# Replacements in a minibinder against the phage tail tube protein GTA-gp10

The starting design is a 92-residue minibinder that rests two helices and a loop against GTA-gp10, a phage tail tube protein from Alphaproteobacteria. All structures and binding effects described here are computed, not measured.

Target sequence: MSAQPTHPVAQAARGEAVLHIDGRPLILCLTMGALARLETAFGVDSLPALEARLRNLSSRDVLVVISALLHGTALSPADLASCRIHPDEAIAAITKAFDGAGV

Starting design: SVEREVRRLLERLARALERRESPEVLRREKRKLRSFLRENGFPLDENFLEDLDDPEEVKKEKEKFDRMSKLLRRGKGSRLARIFAENAGRIA

In silico complex, binder last:
Amino acid sequence: MSAQPTHPVAQAARGEAVLHIDGRPLILCLTMGALARLETAFGVDSLPALEARLRNLSSRDVLVVISALLHGTALSPADLASCRIHPDEAIAAITKAFDGAGV
Amino acid sequence: SVEREVRRLLERLARALERRESPEVLRREKRKLRSFLRENGFPLDENFLEDLDDPEEVKKEKEKFDRMSKLLRRGKGSRLARIFAENAGRIA
């Protein structure tokens, strides 16, 4: 692992995923901080409540999820709404970030 | 395991706070925990543990860590991923 992050390098063993936002490769990762940000953003305080909330997603909710998972870069959901983000890439990156964090 | 060691280090920090140990002792215990997490691949903000100045905040952080461990361990993260993927198809 490089100590000099001039290019973000996702580390799959830690559940990191790359998502291009306006052509920039940014890192998504489900850290303890990311989990806390999700709980705050969705007004839930348990994993079952978060699961239930994710069963009723809107397009804006996906931006909230990206915003919470961003590592090393702070972009609000409002910032993301004006960015070019490919929907299939975003879904795959978020899914990878959730799934890979458990290994 | 990483989970067990993190719990142990959080318990040490909580005990040091309950015993009102010196700032130097508290700083040392926080540095041990921060270093251990970094060595094991957790990306942390530099101020991660700065809000842990009383035992109740450490207890809350331990509960969050326990919840995170359950989420990340064996199928719980995969369950969240499946739920998200199944319900995200409405992105335009």
């Amino acid at each position: 692992m490089s100590a000099q992050p001039t290019h973000p390098v996702a580390q799959a063993a830690r559940g990191e995923a790359v998502l291009h936002i306006d052509g920039r490769p940014l890192i998504l990762c489900l850290t303890m901080g990311a989990l806390a940000r999700l709980e705050t953003a969705f007004g839930v305080d348990s994993l079952p409540a978060l699961e239930a909330r994710l069963r009723n997603l809107s397009s804006r909710d996906v931006l909230v999820v990206i915003s919470a998972l961003l590592h090393g870069t702070a972009l609000s959901p409002a910032d993301l709404a004006s960015c070019r983000i490919h929907p299939d890439e975003a879904i795959a990156a978020i899914t990878k970030a959730f799934d890979g964090a458990g290994v | 395991s990483v989970e067990r060691e993190v719990r142990r280090l959080l318990e040490r920090l909580a005990r040091a706070l309950e015993r009102r140990e010196s700032p130097e002792v508290l700083r040392r215990e926080k540095r041990k925990l921060r270093s251990f997490l970094r060595e094991n691949g957790f990306p942390l903000d530099e101020n991660f543990l700065e809000d842990l100045d009383d035992p109740e905040e450490v207890k809350k952080e331990k509960e969050k860590f326990d919840r995170m461990s359950k989420l990340l361990r064996r199928g719980k993260g995969s369950r969240l991923a499946r739920i998200f993927a199944e319900n995200a198809g409405r992105i335009a």

Binder helix 3 sets F65, M68 and L71 against a patch that includes target M32, L35 and L47. Helix 4 places L80, A81 and F84 around target F98, while loop residue P43 meets target T31 and H71. Each variant is compared with its parent sequence, the best design up to that point.

## L to V at position 44, M to Y at 68 and L to Q at 72

Binder L44 has no stable contact, M68 lies against target L30, T31, M32 and L35, and binder L72 meets target A101. This variant is predicted to bind far more avidly than the starting design, and becomes the parent sequence.

Y68 keeps methionine's contacts and adds a hydrogen bond to the target L30 backbone. V44 reaches target M32, while Q72 grazes target A101 and G102. Binder P43 gains a backbone hydrogen bond with target M32, and binder D45 a salt bridge with target R37. Better anchoring probably helps, though no single replacement can be credited.

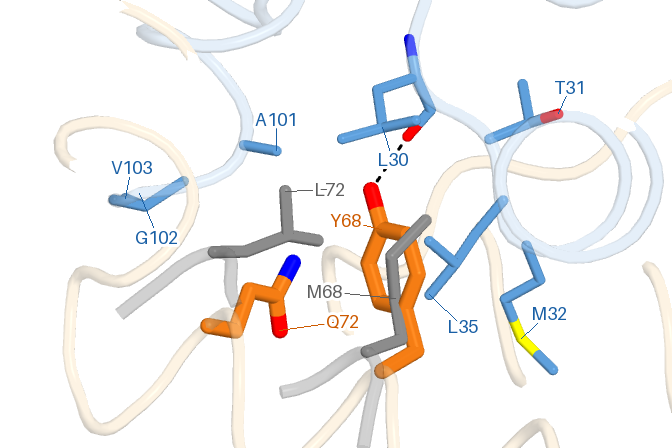
M to Y at position 68 and L to Q at 72 (old side chains gray, new orange), near target L30, M32 and A101 (blue). These views use one predicted model apiece and draw its polar contacts as dashes; the discussion ignores those that don't recur across predictions.

## R to Q at position 67

Binder R67 forms a salt bridge with target E39. The modeled complex suggests that glutamine greatly loosens binding. No reliable placement emerges, plausibly because a neutral amide cannot replace the charge pair.

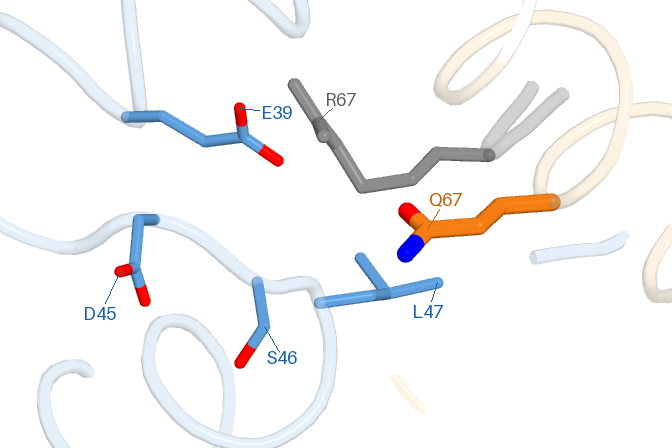
R to Q at position 67, near target E39 and D45.

## F to Y at position 42, A to L at 81 and F to L at 84

Binder F42 brushes target M32, A81 faces target T95, F98 and D99, and binder F84 contacts target L57, I91, I94 and F98. With these replacements, the binder is expected to fall far short of the parent sequence. Its position becomes uncertain. Leucine may crowd site 81 or fit site 84 poorly, but the effects cannot be separated.

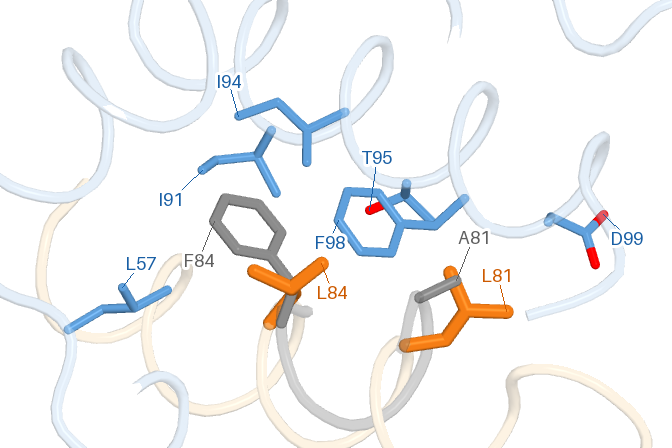
A to L at position 81 and F to L at 84, near target I91, T95 and F98.

## F to L at position 48

Binder F48 rests on target M32. The leucine variant is predicted to bind far less avidly than the parent sequence. It finds no dependable orientation, hinting that the ring supports the binder's loop.

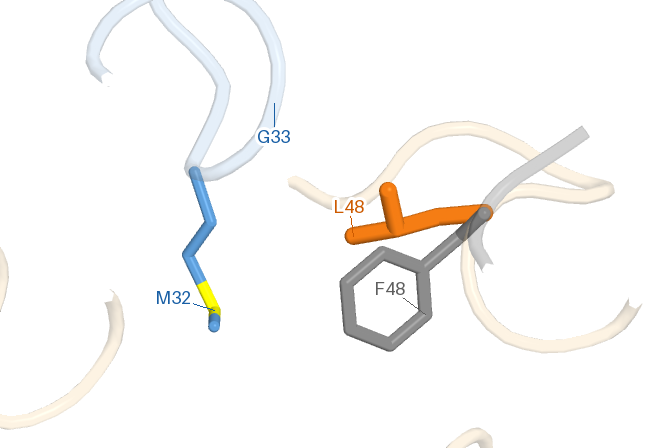
F to L at position 48, near target M32 and G33.

## Y to G at position 68

Binder Y68 covers target L30 through M32 and L35, bonding to the L30 backbone. Modeling suggests that glycine sharply loosens binding. The complex is poorly defined, probably because glycine removes both packing and hydrogen bond and may destabilize the helix.

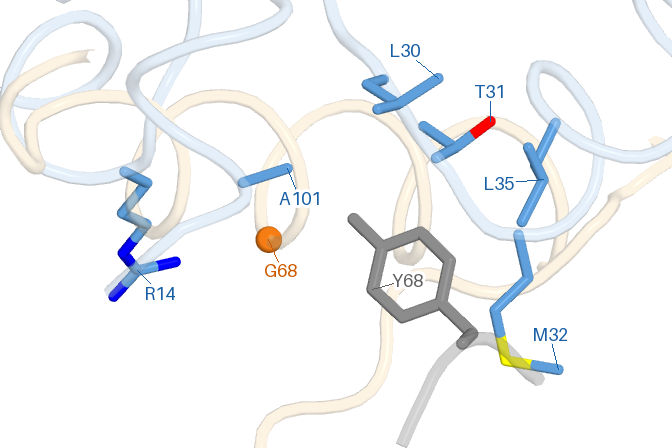
Y to G at position 68, overlaid on the parent pose near target L30, M32 and L35.

## F to V at position 48 and K to R at 64

Binder F48 contacts target M32, and binder K64 contacts target A36. With both replacements, the binder is expected to underperform the parent sequence.

V48 meets target G33 instead, and binder P43 loses its backbone hydrogen bond. R64 adds contact with target L35 and a salt bridge to target E39, which may partly offset a loosened loop.

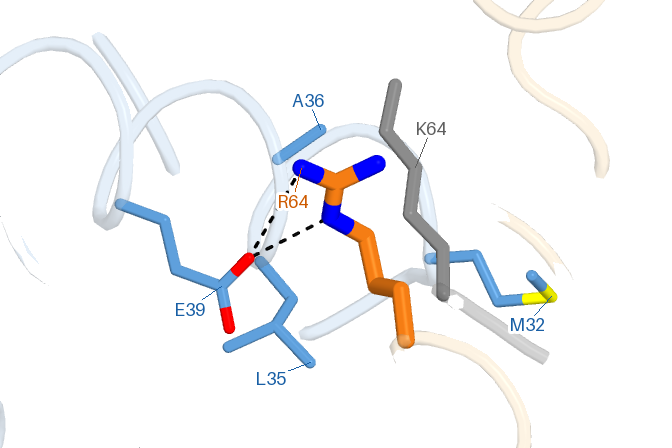
K to R at position 64, near target L35, A36 and E39.

## L to F at position 37

Binder L37, on helix 2, touches target M32. The phenylalanine variant is predicted to bind much less avidly than the parent sequence. No convincing arrangement results; the ring may be too bulky for the space around that methionine.

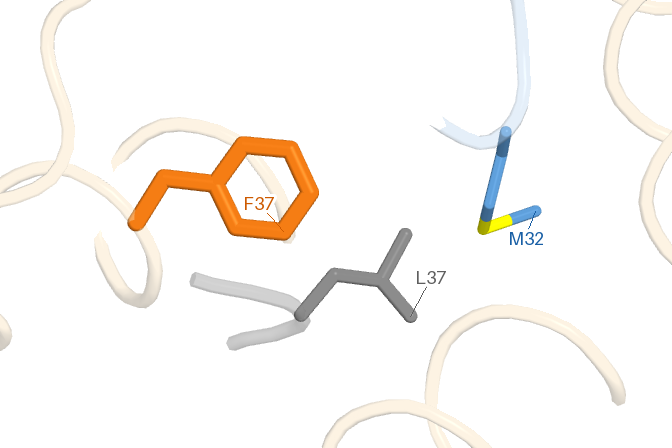
L to F at position 37, overlaid on the parent pose beside target M32.

## N to L at position 87

Binder N87, on helix 4, lies against target L54 and R55. The modeled complex suggests that leucine greatly weakens binding. L87 contacts target I91 instead, and binder S78 loses its hydrogen bond to target D99. A nonpolar side chain may draw the helix into a poorer seat.

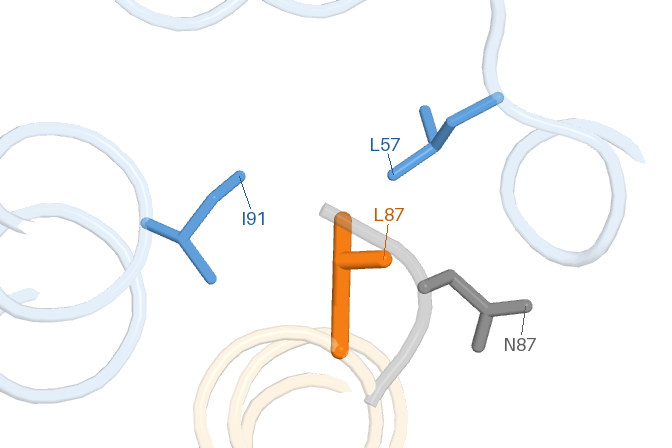
N to L at position 87, with the parent overlaid on the new pose near target L57 and I91.

## R to K at position 67 and Y to G at 68

Binder R67 pairs with target E39, while binder Y68 bonds to target L30. With this pair replaced, the binder is predicted to trail the parent sequence by a wide margin. Its placement is unresolved. Lysine preserves the charge, and glycine alone is similarly damaging, so losing tyrosine is the likelier cause.

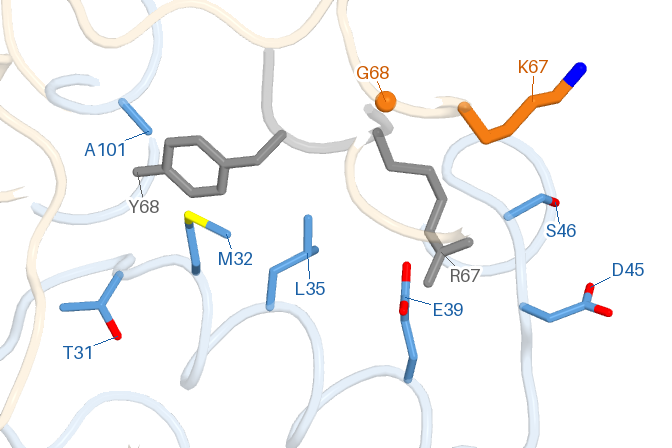
R to K at position 67 and Y to G at 68, overlaid on the parent pose near target M32 and E39.

## P to I at position 43

Binder P43 sits on target C29 and T31 and bonds, backbone to backbone, with target M32. The isoleucine variant is expected to bind far less avidly than the parent sequence. It cannot be positioned reliably, perhaps because proline's ring holds the loop in a suitable shape.

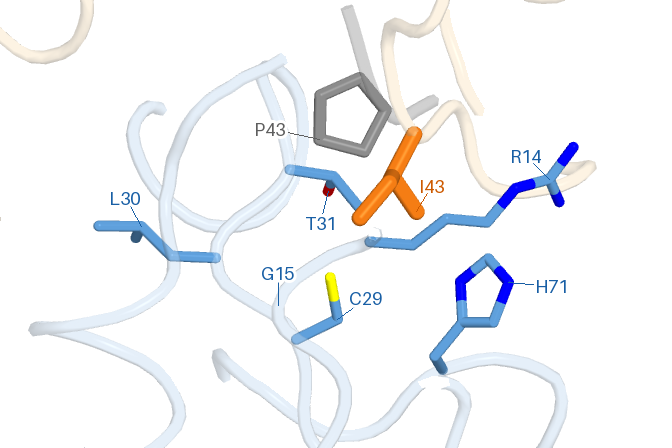
P to I at position 43, near target C29 and T31.

## R to K at position 67 and Q to Y at 72

Binder R67 bridges to target E39, and binder Q72 skims target A101 and G102. Modeling suggests that these replacements leave binding about unchanged, and the parent sequence stays.

K67 keeps the salt bridge. Y72 hydrogen-bonds to the backbone of target L30 through M32, while binder Y68 shifts its bond to target E39 and binder F48 leaves target M32. Gains and losses appear to cancel.

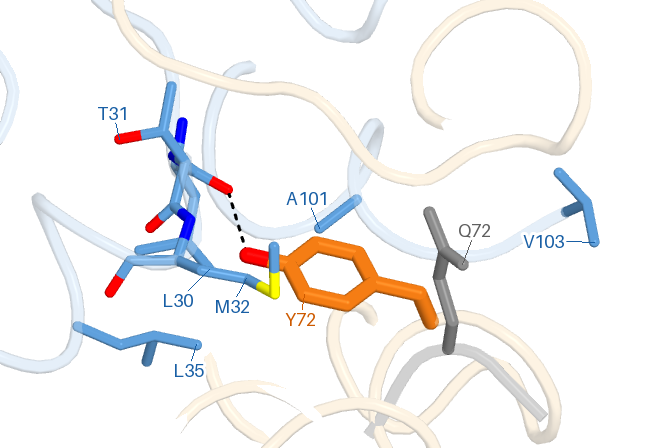
Q to Y at position 72, near target L30, T31 and M32.

## P to N at position 43 and F to V at 84

Binder P43 contacts target C29, T31 and M32, while binder F84 sits among target L57, I91, I94 and F98. Carrying both replacements, the binder is predicted to underperform the parent sequence.

N43 preserves proline's contacts and adds a hydrogen bond to the target R14 backbone. V84 no longer reaches target L57, suggesting an underfilled hydrophobic site, although a more flexible loop could also contribute.

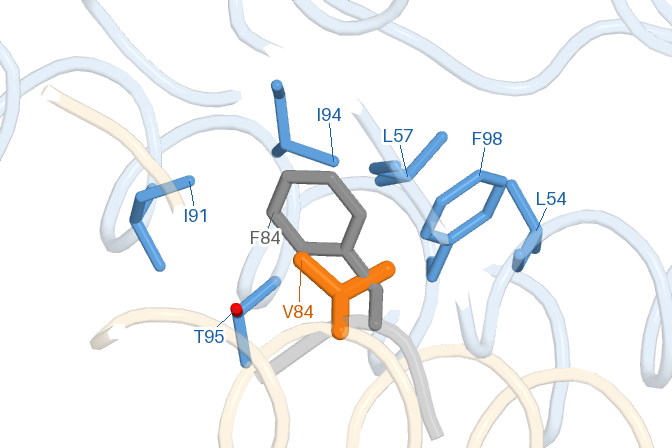
F to V at position 84, near target L57, I91, I94 and F98.

## R to K at position 73

Binder R73, in a loop, makes no lasting target contact. The lysine variant is predicted to bind more avidly, and becomes the parent sequence. K73 also lacks a regular partner, so contacts do not explain the gain.

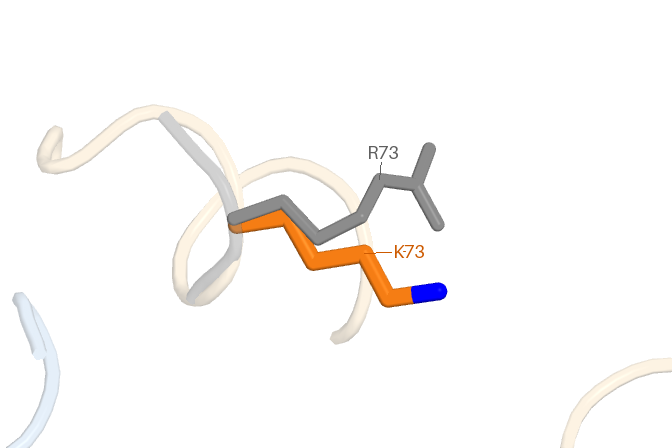
R to K at position 73, with no target residue close enough to draw.

## F to T at position 48 and R to H at 79

Binder F48 touches target M32, and binder R79 forms a salt bridge with target E51. The modeled complex suggests that these replacements greatly loosen binding.

H79 still touches target E51 but loses the bridge, as expected of a mostly neutral side chain. Target M32 loses contact with binder positions 37 and 48, and its hydrogen bond to binder P43. Either replacement could be responsible.

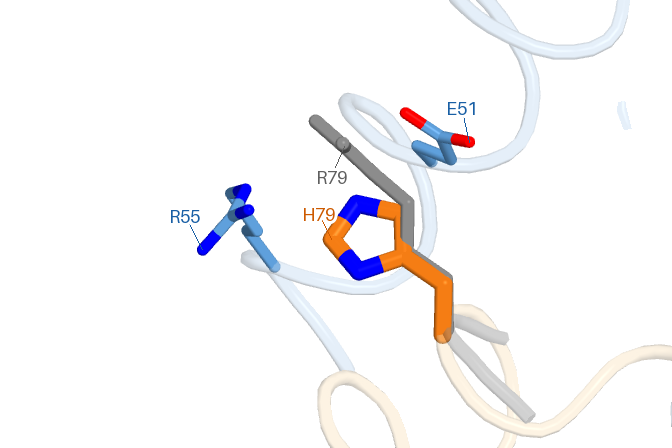
R to H at position 79, near target E51 and R55.

## E to I at position 46 and L to M at 71

Binder E46 grazes target H71, and binder L71 rests against target L30 and L47. With both replacements, the binder is expected to lag far behind the parent sequence. I46 has no persistent contact, while M71 keeps leucine's partners and adds target V103. These small differences do not explain the loss.

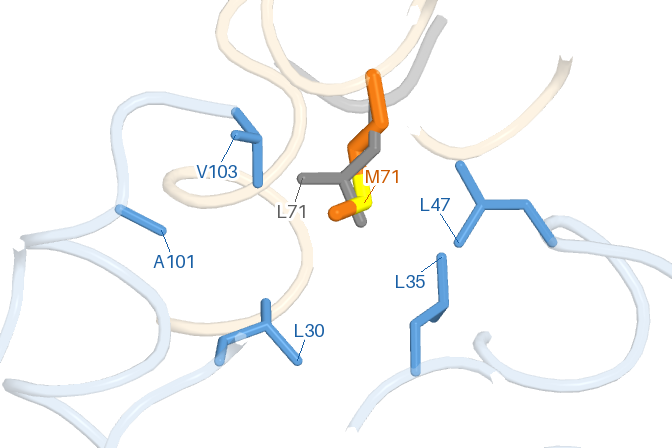
L to M at position 71, near target L30, L47 and V103.

## R to Q at position 38 and K to E at 60

Neither binder R38, on helix 2, nor K60, on helix 3, consistently touches the target. This variant is predicted to bind more avidly than the parent sequence, and is kept. Q38 only brushes target R14, and E60 stays clear. Reduced positive charge may ease repulsion, but neither replacement is tested alone.

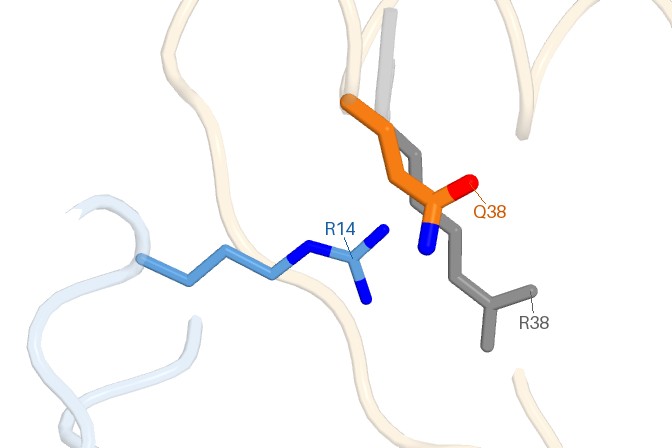
R to Q at position 38, near target R14.

## The resulting design and what the target favors

The best design overall carries Q38, V44, E60, Y68, Q72 and K73, and is predicted to bind far better than the starting design.

Final sequence: SVEREVRRLLERLARALERRESPEVLRREKRKLRSFLQENGFPVDENFLEDLDDPEEVKEEKEKFDRYSKLQKRGKGSRLARIFAENAGRIA

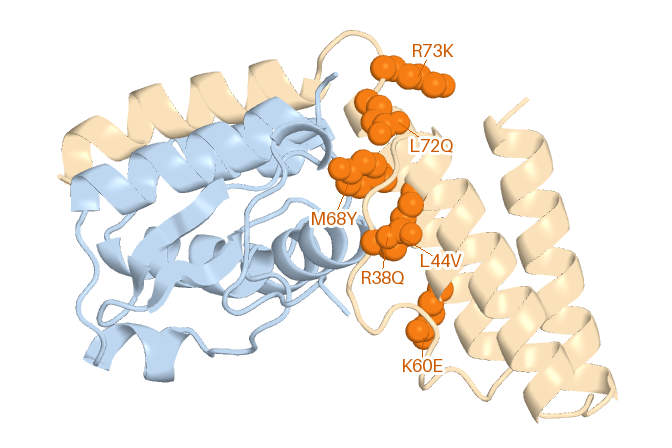
The final complex, with the target pale blue, the binder pale orange and replaced side chains as orange spheres.

The predictions favor surrounding target M32 with fitted hydrophobic side chains: binder L37, F42, F65 and Y68, whose hydroxyl can also reach the target backbone. They favor proline at binder position 43 and phenylalanine at 48, although F48 is not among the final contacts and may act by shaping the loop. Around target F98, the favored design keeps binder L80, a small A81 and a large aromatic F84, with polar N87 nearby.

At the margins, the predictions favor positive side chains at binder positions 67 and 79, opposite target E39 and E51. They argue against neutral glutamine at binder position 67, glycine at 68, added bulk at 37, isoleucine at 43, smaller residues at 48 and leucine at 87.